# Designing an antibody against a Paenibacillus DUF3888 domain-containing protein

The target is a DUF3888 domain-containing protein from Paenibacillus: MHCTATLSPKISDAITGYYGEPRLYGLYDAEILNIDRLFEGSFYFRVKVLVKTFVGAHNPPYGNEIITLSVSALGVSVDHFEHRKG

The starting antibody Fv, numbered sequentially along each chain, is: VH: QVQLKQSGPGLVQPGGSLSITCTVSGFSSTIYLDHWVRQSPGKGLEWLGVILGRGTTFYNTPFTSRLSINKDNSKSQVFFKMNSLQSNDTAIYYCARYALLNLQWTYYWGQGTLVTVSA VL: DIQMTQSPVILSVSPGERVSFSCRASQSVLIDVHWYQQRTNGSPRLLIKYASILLSGIPSRFSGSGSGTDFTLSINSVESEDIADYYCQQDNISNTTFGAGTKLELK

Modelled complex:
Amino acid sequence: MHCTATLSPKISDAITGYYGEPRLYGLYDAEILNIDRLFEGSFYFRVKVLVKTFVGAHNPPYGNEIITLSVSALGVSVDHFEHRKG
Amino acid sequence: QVQLKQSGPGLVQPGGSLSITCTVSGFSSTIYLDHWVRQSPGKGLEWLGVILGRGTTFYNTPFTSRLSINKDNSKSQVFFKMNSLQSNDTAIYYCARYALLNLQWTYYWGQGTLVTVSA
Amino acid sequence: DIQMTQSPVILSVSPGERVSFSCRASQSVLIDVHWYQQRTNGSPRLLIKYASILLSGIPSRFSGSGSGTDFTLSINSVESEDIADYYCQQDNISNTTFGAGTKLELK
């Protein structure tokens, strides 16, 4: 399932919120770790994604950002953000 | 049907190294995580680390200096190595894959590997 | 690290009784708590994920609730096959932790 494009604005906001400035990441390098429908027959999902961040032309410092999102008909929210060094 | 088979029991001398291979069958997706967990009478279930489908690893803090998790996707194998074992590392070691099957994400557990660190 | 505290250590009940298992996280984990059953000589078996979602194939007498820091697993009418150890787990992909477990036994 390829849903990172629809989540990209929220992912970018969360990364900027953590760093205090924008960081670059490759949309195609994002890794979906989990997608669960929380109710049968609903459009309510819990999504976990790993995003790898960098500066410039893929330069250090690198980051591993694990982002937990809730996705519903009402929109996308970031429920949790965890940073690990790359 | 997904099966995880772990290499057999180990006897390790104090200061020695432990290697366990987890071989996965019945699974063909690239979307999964492989956790390693151990279980001992003194500490119960203890998470050791994870390797992601694309190879990124995270280790539990007490083990970062002596734990290495690797994999070979062409053989559907995950490799667990821990160094500098002591008697309190005696435990059953499990690999566990978190993956999607039948529209539901769940864990598939290996049978466990009993590791004894002899005095 | 997030610590998961389970209580009590042992639950002794009669068949047919309702039983509840308690799990407390040292800080909020939202709904990211899972429950496992482990029978003697078996591997852990996932029962409930995200605090309250019952996995396919798990009997409906099992249920879960909670959010934030306090979580409960319940069996509304205990059967002999439910005799096992029960563990909660917080699911932080990069650093997950388990509770110490609660043993369920028959009187």

Every structure and outcome here comes from computational prediction, and none has been confirmed by experiment.

## The third CDR loops and their neighbors

Would heavy-chain L103G and W105L, with light-chain N92S, hurt the antibody's grip? No, they are predicted to improve it. In CDR-H3, leucine still lies against target N34 and D36, although tryptophan's hydrogen bond to the I35 backbone disappears, and position 103 stays clear of the target. Light-chain S92 keeps the hydrogen bond to target E82, whose backbone now bonds with light-chain I93 and S94. That closer fit may explain the gain, and this variant becomes the template.

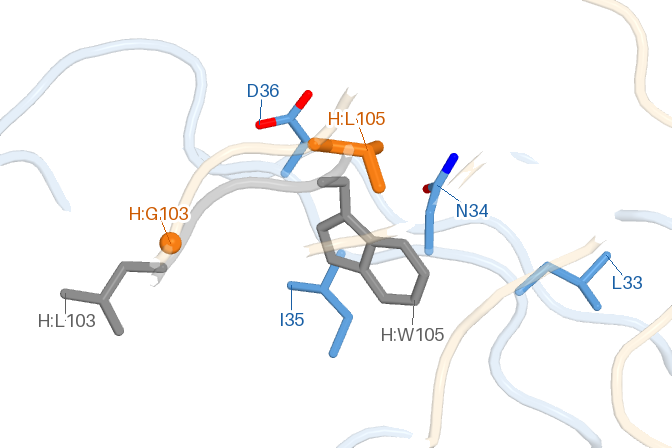
Heavy-chain W105L and L103G near target N34, I35 and D36, with old side chains gray, new ones orange and target residues blue. These views use one predicted model apiece and draw its polar contacts as dashes; the text counts only contacts that most of the models share.

Are light-chain K49Y, I93W and S94D a gain, a loss or neutral? A large predicted loss, with no reliable placement on the target. Tyrosine cannot replace K49's salt bridge to target D36. In CDR-L3, aspartate would put a negative charge where serine bonds to target E82, and tryptophan could crowd the spot where isoleucine meets target L33, K48 and I66.

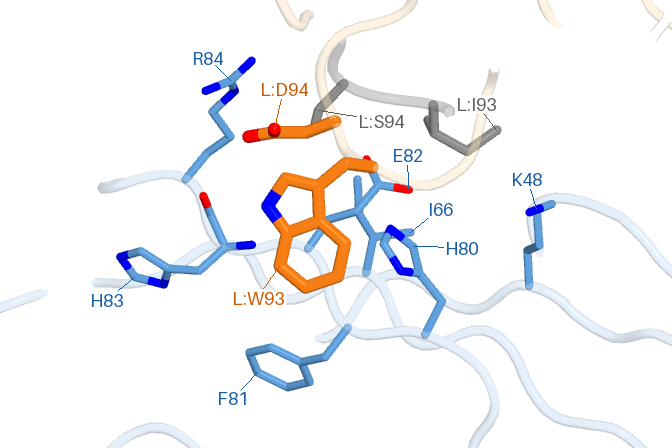
Light-chain I93W and S94D, laid onto the template's pose, near target K48, I66, E82 and R84.

Would light-chain L30I, Y50R, D91A and N95A outcompete the template? No, the prediction is far worse, and the binding geometry becomes uncertain. Alanine cannot make D91's salt bridge to target K48, while arginine replaces a ring resting on target D36 and L38, possibly bringing its charge too near target R46. The other replaced residues, L30 and N95, touch target D79 and graze E82 and R84, respectively.

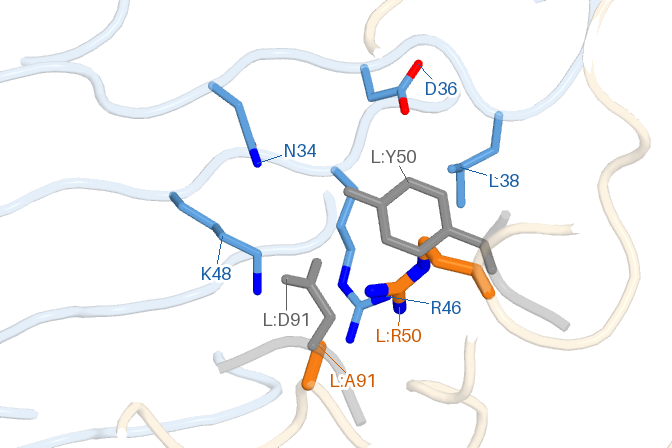
Light-chain Y50R and D91A, overlaid on the template's pose, near target D36, L38, R46 and K48.

## Around the target's L33 and I66

Do heavy-chain R54G, F58L and Y98F, with light-chain I93W, raise or lower affinity? They lower it in the model. In CDR-H2, glycine loses arginine's hydrogen bonds to the target's D29 and A30 backbone, and leucine trades phenylalanine's contacts with N64 and I66 for L50. Light-chain W93 shifts to target H80 and E82, also leaving I66. Heavy-chain F98 sits closer to target N34, apparently without compensating.

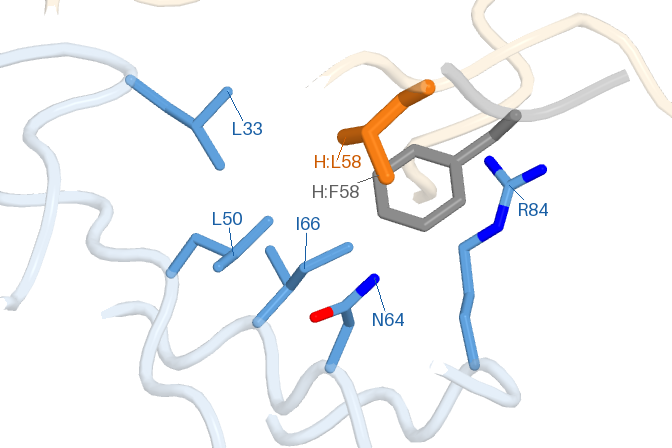
Heavy-chain F58L beside target L50, N64, I66 and R84.

Would heavy-chain L33I and L100S, with light-chain T96P, weaken binding? Yes, they are expected to. Heavy-chain I33 makes fuller contact with the target's own L33, and the other two positions remain off the interface. However, light-chain S92 loses its bond to target E82, and light-chain I93 leaves target K48. The proline may be reshaping CDR-L3, though this trial cannot separate the mutations.

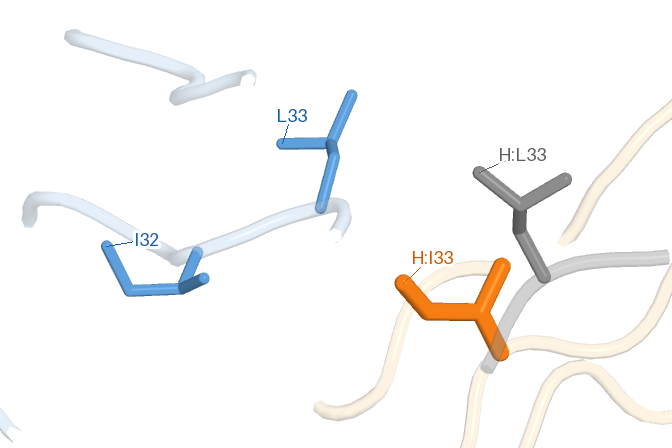
Heavy-chain L33I beside target I32 and L33.

## CDR-H2 and the light-chain rim

Where do heavy-chain R54H and L101E, with light-chain L30D and S92N, leave binding? Far weaker by prediction, with no dependable complex. Histidine probably lacks arginine's reach to the target's D29 and A30 backbone, and light-chain D30 could repel target D79. Heavy-chain L101 had no lasting contact, and light-chain N92 bonded to target E82 in the starting design, so those mutations are less obvious suspects.

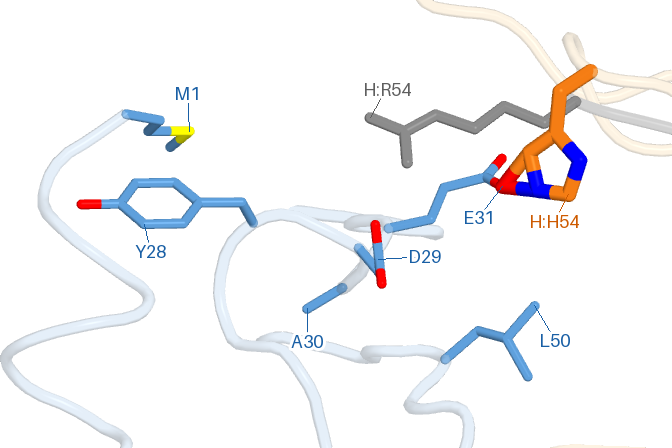
Heavy-chain R54H near target D29, A30 and E31.

Could light-chain Y50W, I93M and N95V beat the template? No, they are predicted to lose. In CDR-L2, tryptophan adds contacts with target N34 and R46 and a hydrogen bond to D36. But methionine touches only target E82, giving up isoleucine's hold on L33, K48 and I66, while valine just brushes R84. The CDR-L3 losses plausibly outweigh what the larger ring adds.

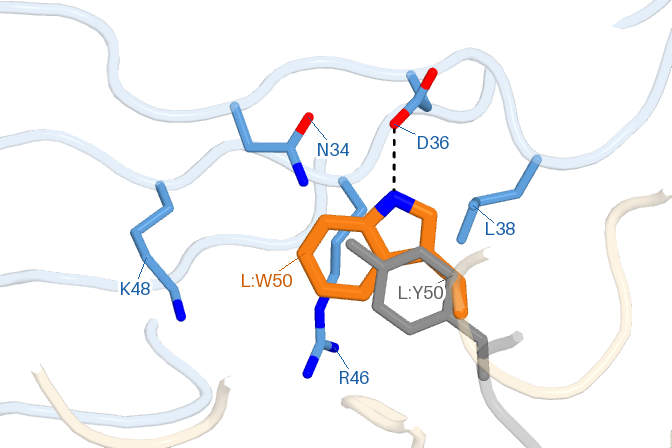
Light-chain Y50W among target N34, D36, L38 and R46.

How does affinity respond to heavy-chain L52T and G53S with light-chain L30S? Predicted affinity rises. Threonine's methyl group and hydroxyl suit this mixed surface: it keeps the contact with target L33 and adds a hydrogen bond to E31. Heavy-chain S53 retains the backbone bond to E31, and light-chain S30 lets go of target D79. The new bond is a plausible contributor, and all three mutations enter the template.

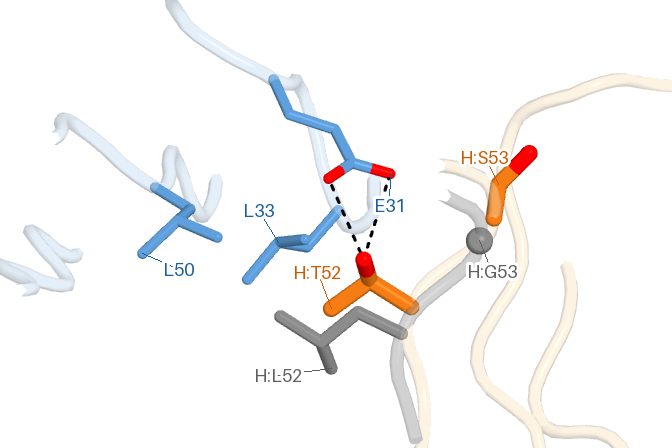
Heavy-chain L52T and G53S beside target E31, L33 and L50.

Would heavy-chain T52S and R54H, with light-chain Y50R, loosen the grip? Yes, severely in the prediction, which finds no convincing arrangement. Serine lacks the methyl group that may help threonine meet target L33. R54H and Y50R each appeared in an earlier large loss, suggesting that the arginine by target E31 and the ring against target L38 matter, though neither mutation is tested alone.

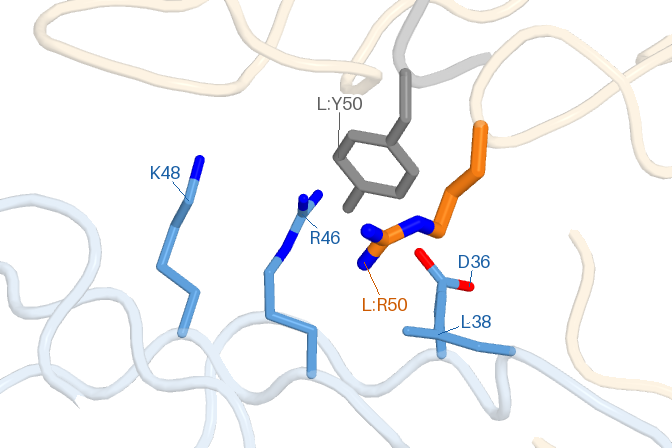
Light-chain Y50R near target D36, L38, R46 and K48.

## CDR-H1 and the patch around the target's R84

Do heavy-chain Y32P and L101E, with light-chain S52A, amount to a gain, a loss or neither? Neither: predicted binding is about the same, and the template stays. Tyrosine only grazes target L33, proline makes no lasting contact, and the other positions remain off the interface. L101E therefore seems an unlikely sole cause of the earlier large loss that included it.

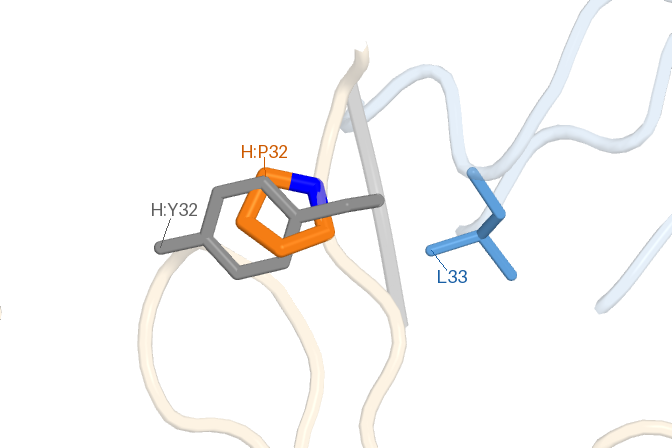
Heavy-chain Y32P near target L33.

Would heavy-chain F58H and Y59F, with light-chain S94G, outdo the template? No, they fall far behind in the model, and their placement is unreliable. Histidine is smaller and more polar than the ring covering target N64, I66 and R84, and glycine removes the hydroxyl that bonds to target E82. Heavy-chain Y59 binds target R84 through its backbone, which phenylalanine could in principle preserve.

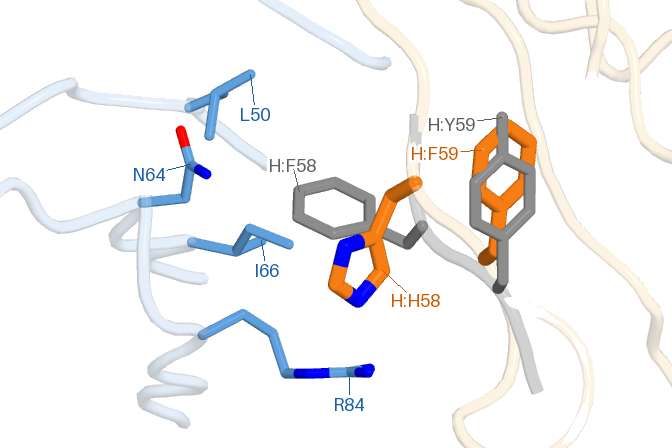
Heavy-chain F58H and Y59F, superposed on the template's pose, near target N64, I66 and R84.

What do heavy-chain Y32D and R54N, with light-chain S94T, do to affinity? They decrease it, by prediction. Threonine preserves serine's contacts with target E82 and R84, while aspartate gives up only a glancing touch on target L33. Asparagine stays against target E31 but no longer bonds to the D29 and A30 backbone, again suggesting that arginine's length is useful.

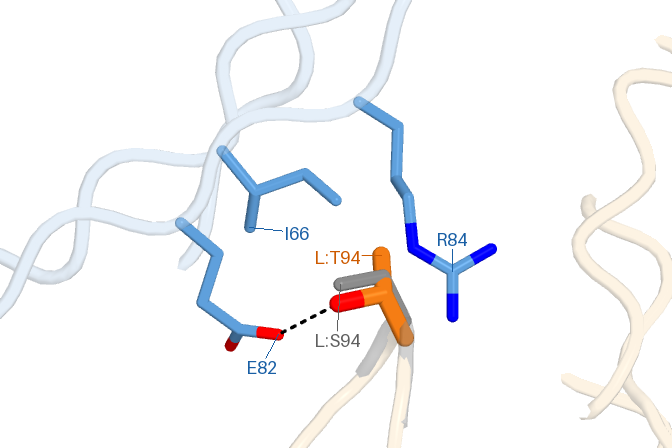
Light-chain S94T beside target I66, E82 and R84.

Would light-chain I53A, I93V and S94N cost the antibody its hold? Yes, the modelled loss is large, with no trustworthy binding position. Alanine shortens the side chain resting on target L38 and F39, and valine trims the one reaching L33, K48 and I66. Asparagine may also fit poorly between target E82 and R84.

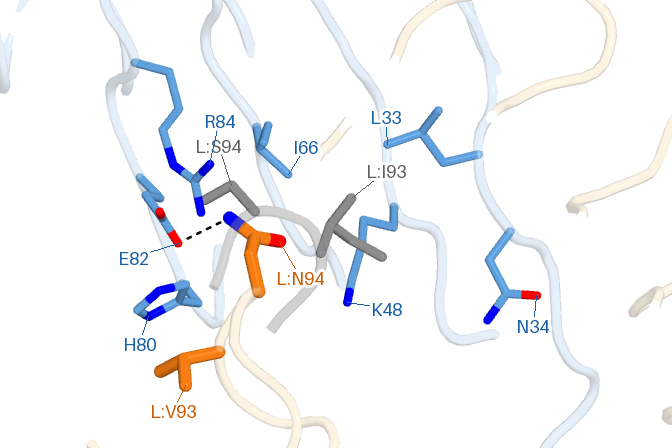
Light-chain S94N and I93V near target K48, I66, E82 and R84.

Are heavy-chain F58L and L105V, with light-chain I31L, helpful, harmful or neutral? Very harmful to predicted binding. Heavy-chain L58 keeps only target I66, losing N64 and R84. Heavy-chain V105 merely skims target I35 and D36, and light-chain L31 loses a faint contact with target R46. CDR-H2 also rearranges its bonds around target E31, so the smaller side chains may be unsettling the wider fit.

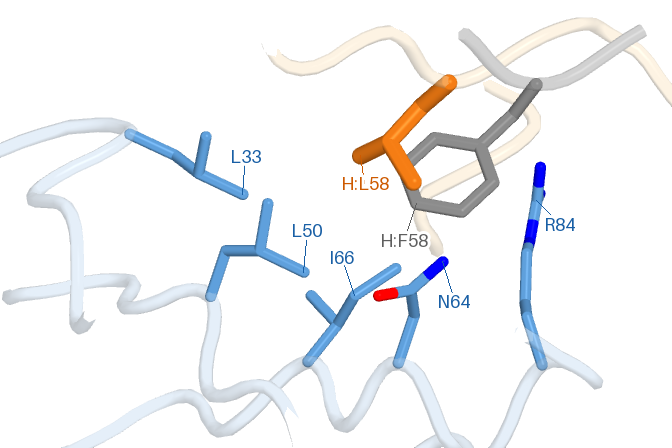
Heavy-chain F58L near target N64, I66 and R84.

## The target's loop and charged side chains

Would heavy-chain Y32P, D34V and Y98S, with light-chain I53V, outcompete the template? Yes, they are predicted to, and they are carried forward. None of the new heavy-chain residues holds the target directly, and light-chain V53 keeps target F39 while releasing L38. Yet heavy-chain G103 now forms a backbone-to-backbone hydrogen bond with target R37, and heavy-chain N102 meets target E40. The mutations may act indirectly, letting CDR-H3 settle along this stretch.

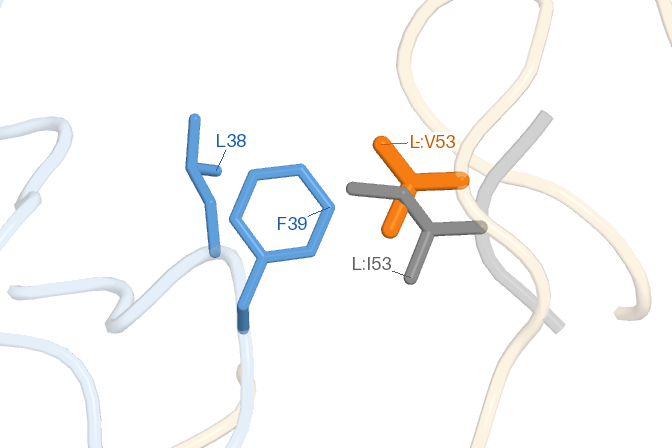
Light-chain I53V beside target L38 and F39.

Do heavy-chain T56N and L100I, with light-chain D32R, increase or decrease binding? Predicted binding drops sharply, leaving the complex poorly defined. Light-chain D32 forms a salt bridge with target R46, so arginine would turn attraction into repulsion. Asparagine may not reproduce threonine's contact with target L50 and hydrogen bond to K52. Heavy-chain L100 only grazes target I35.

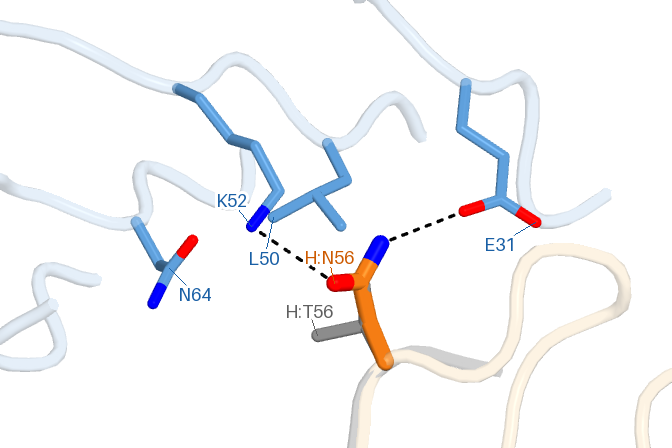
Heavy-chain T56N near target L50 and K52.

## What the target asks of a binder

The best design combines heavy-chain Y32P, D34V, L52T, G53S, Y98S, L103G and W105L with light-chain L30S, I53V and N92S. It is predicted to bind far better than the start, with a confidently modelled interface: VH: QVQLKQSGPGLVQPGGSLSITCTVSGFSSTIPLVHWVRQSPGKGLEWLGVITSRGTTFYNTPFTSRLSINKDNSKSQVFFKMNSLQSNDTAIYYCARSALLNGQLTYYWGQGTLVTVSA VL: DIQMTQSPVILSVSPGERVSFSCRASQSVSIDVHWYQQRTNGSPRLLIKYASVLLSGIPSRFSGSGSGTDFTLSINSVESEDIADYYCQQDSISNTTFGAGTKLELK

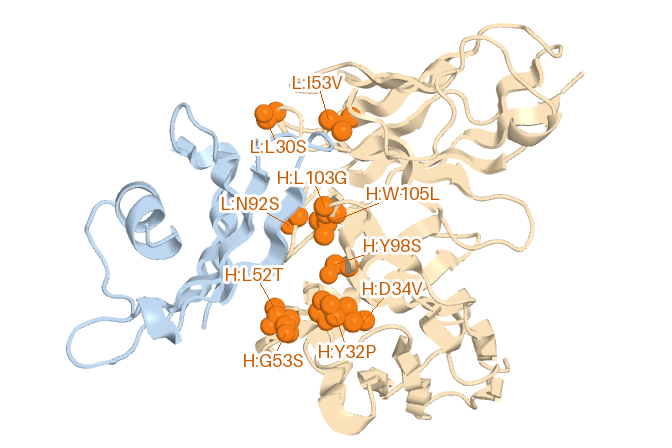
The final complex, with the target pale blue, the antibody pale orange and side chains that differ from the start as orange spheres.

Because mutations came in groups, preferences at single positions are inferences. The predictions favor complementary charges on the light chain: D32 for target R46, D91 for target K48 and K49 for target D36. They also favor light-chain isoleucine at 93 against target L33, K48 and I66, small hydroxyl side chains at 92 and 94 for target E82, and tyrosine at 50 against target L38 and R46.

On the heavy chain, they favor threonine at 52 and arginine at 54 around target E31, threonine at 56 by target L50 and K52, and phenylalanine at 58 over target I66 and R84. In CDR-H3, glycine at 103 and leucine at 105 suit the target's stretch from N34 to R37.

The changes to avoid, by these predictions, are breaking the salt bridges, placing like charges together, shrinking heavy-chain R54 or F58, and replacing light-chain I93.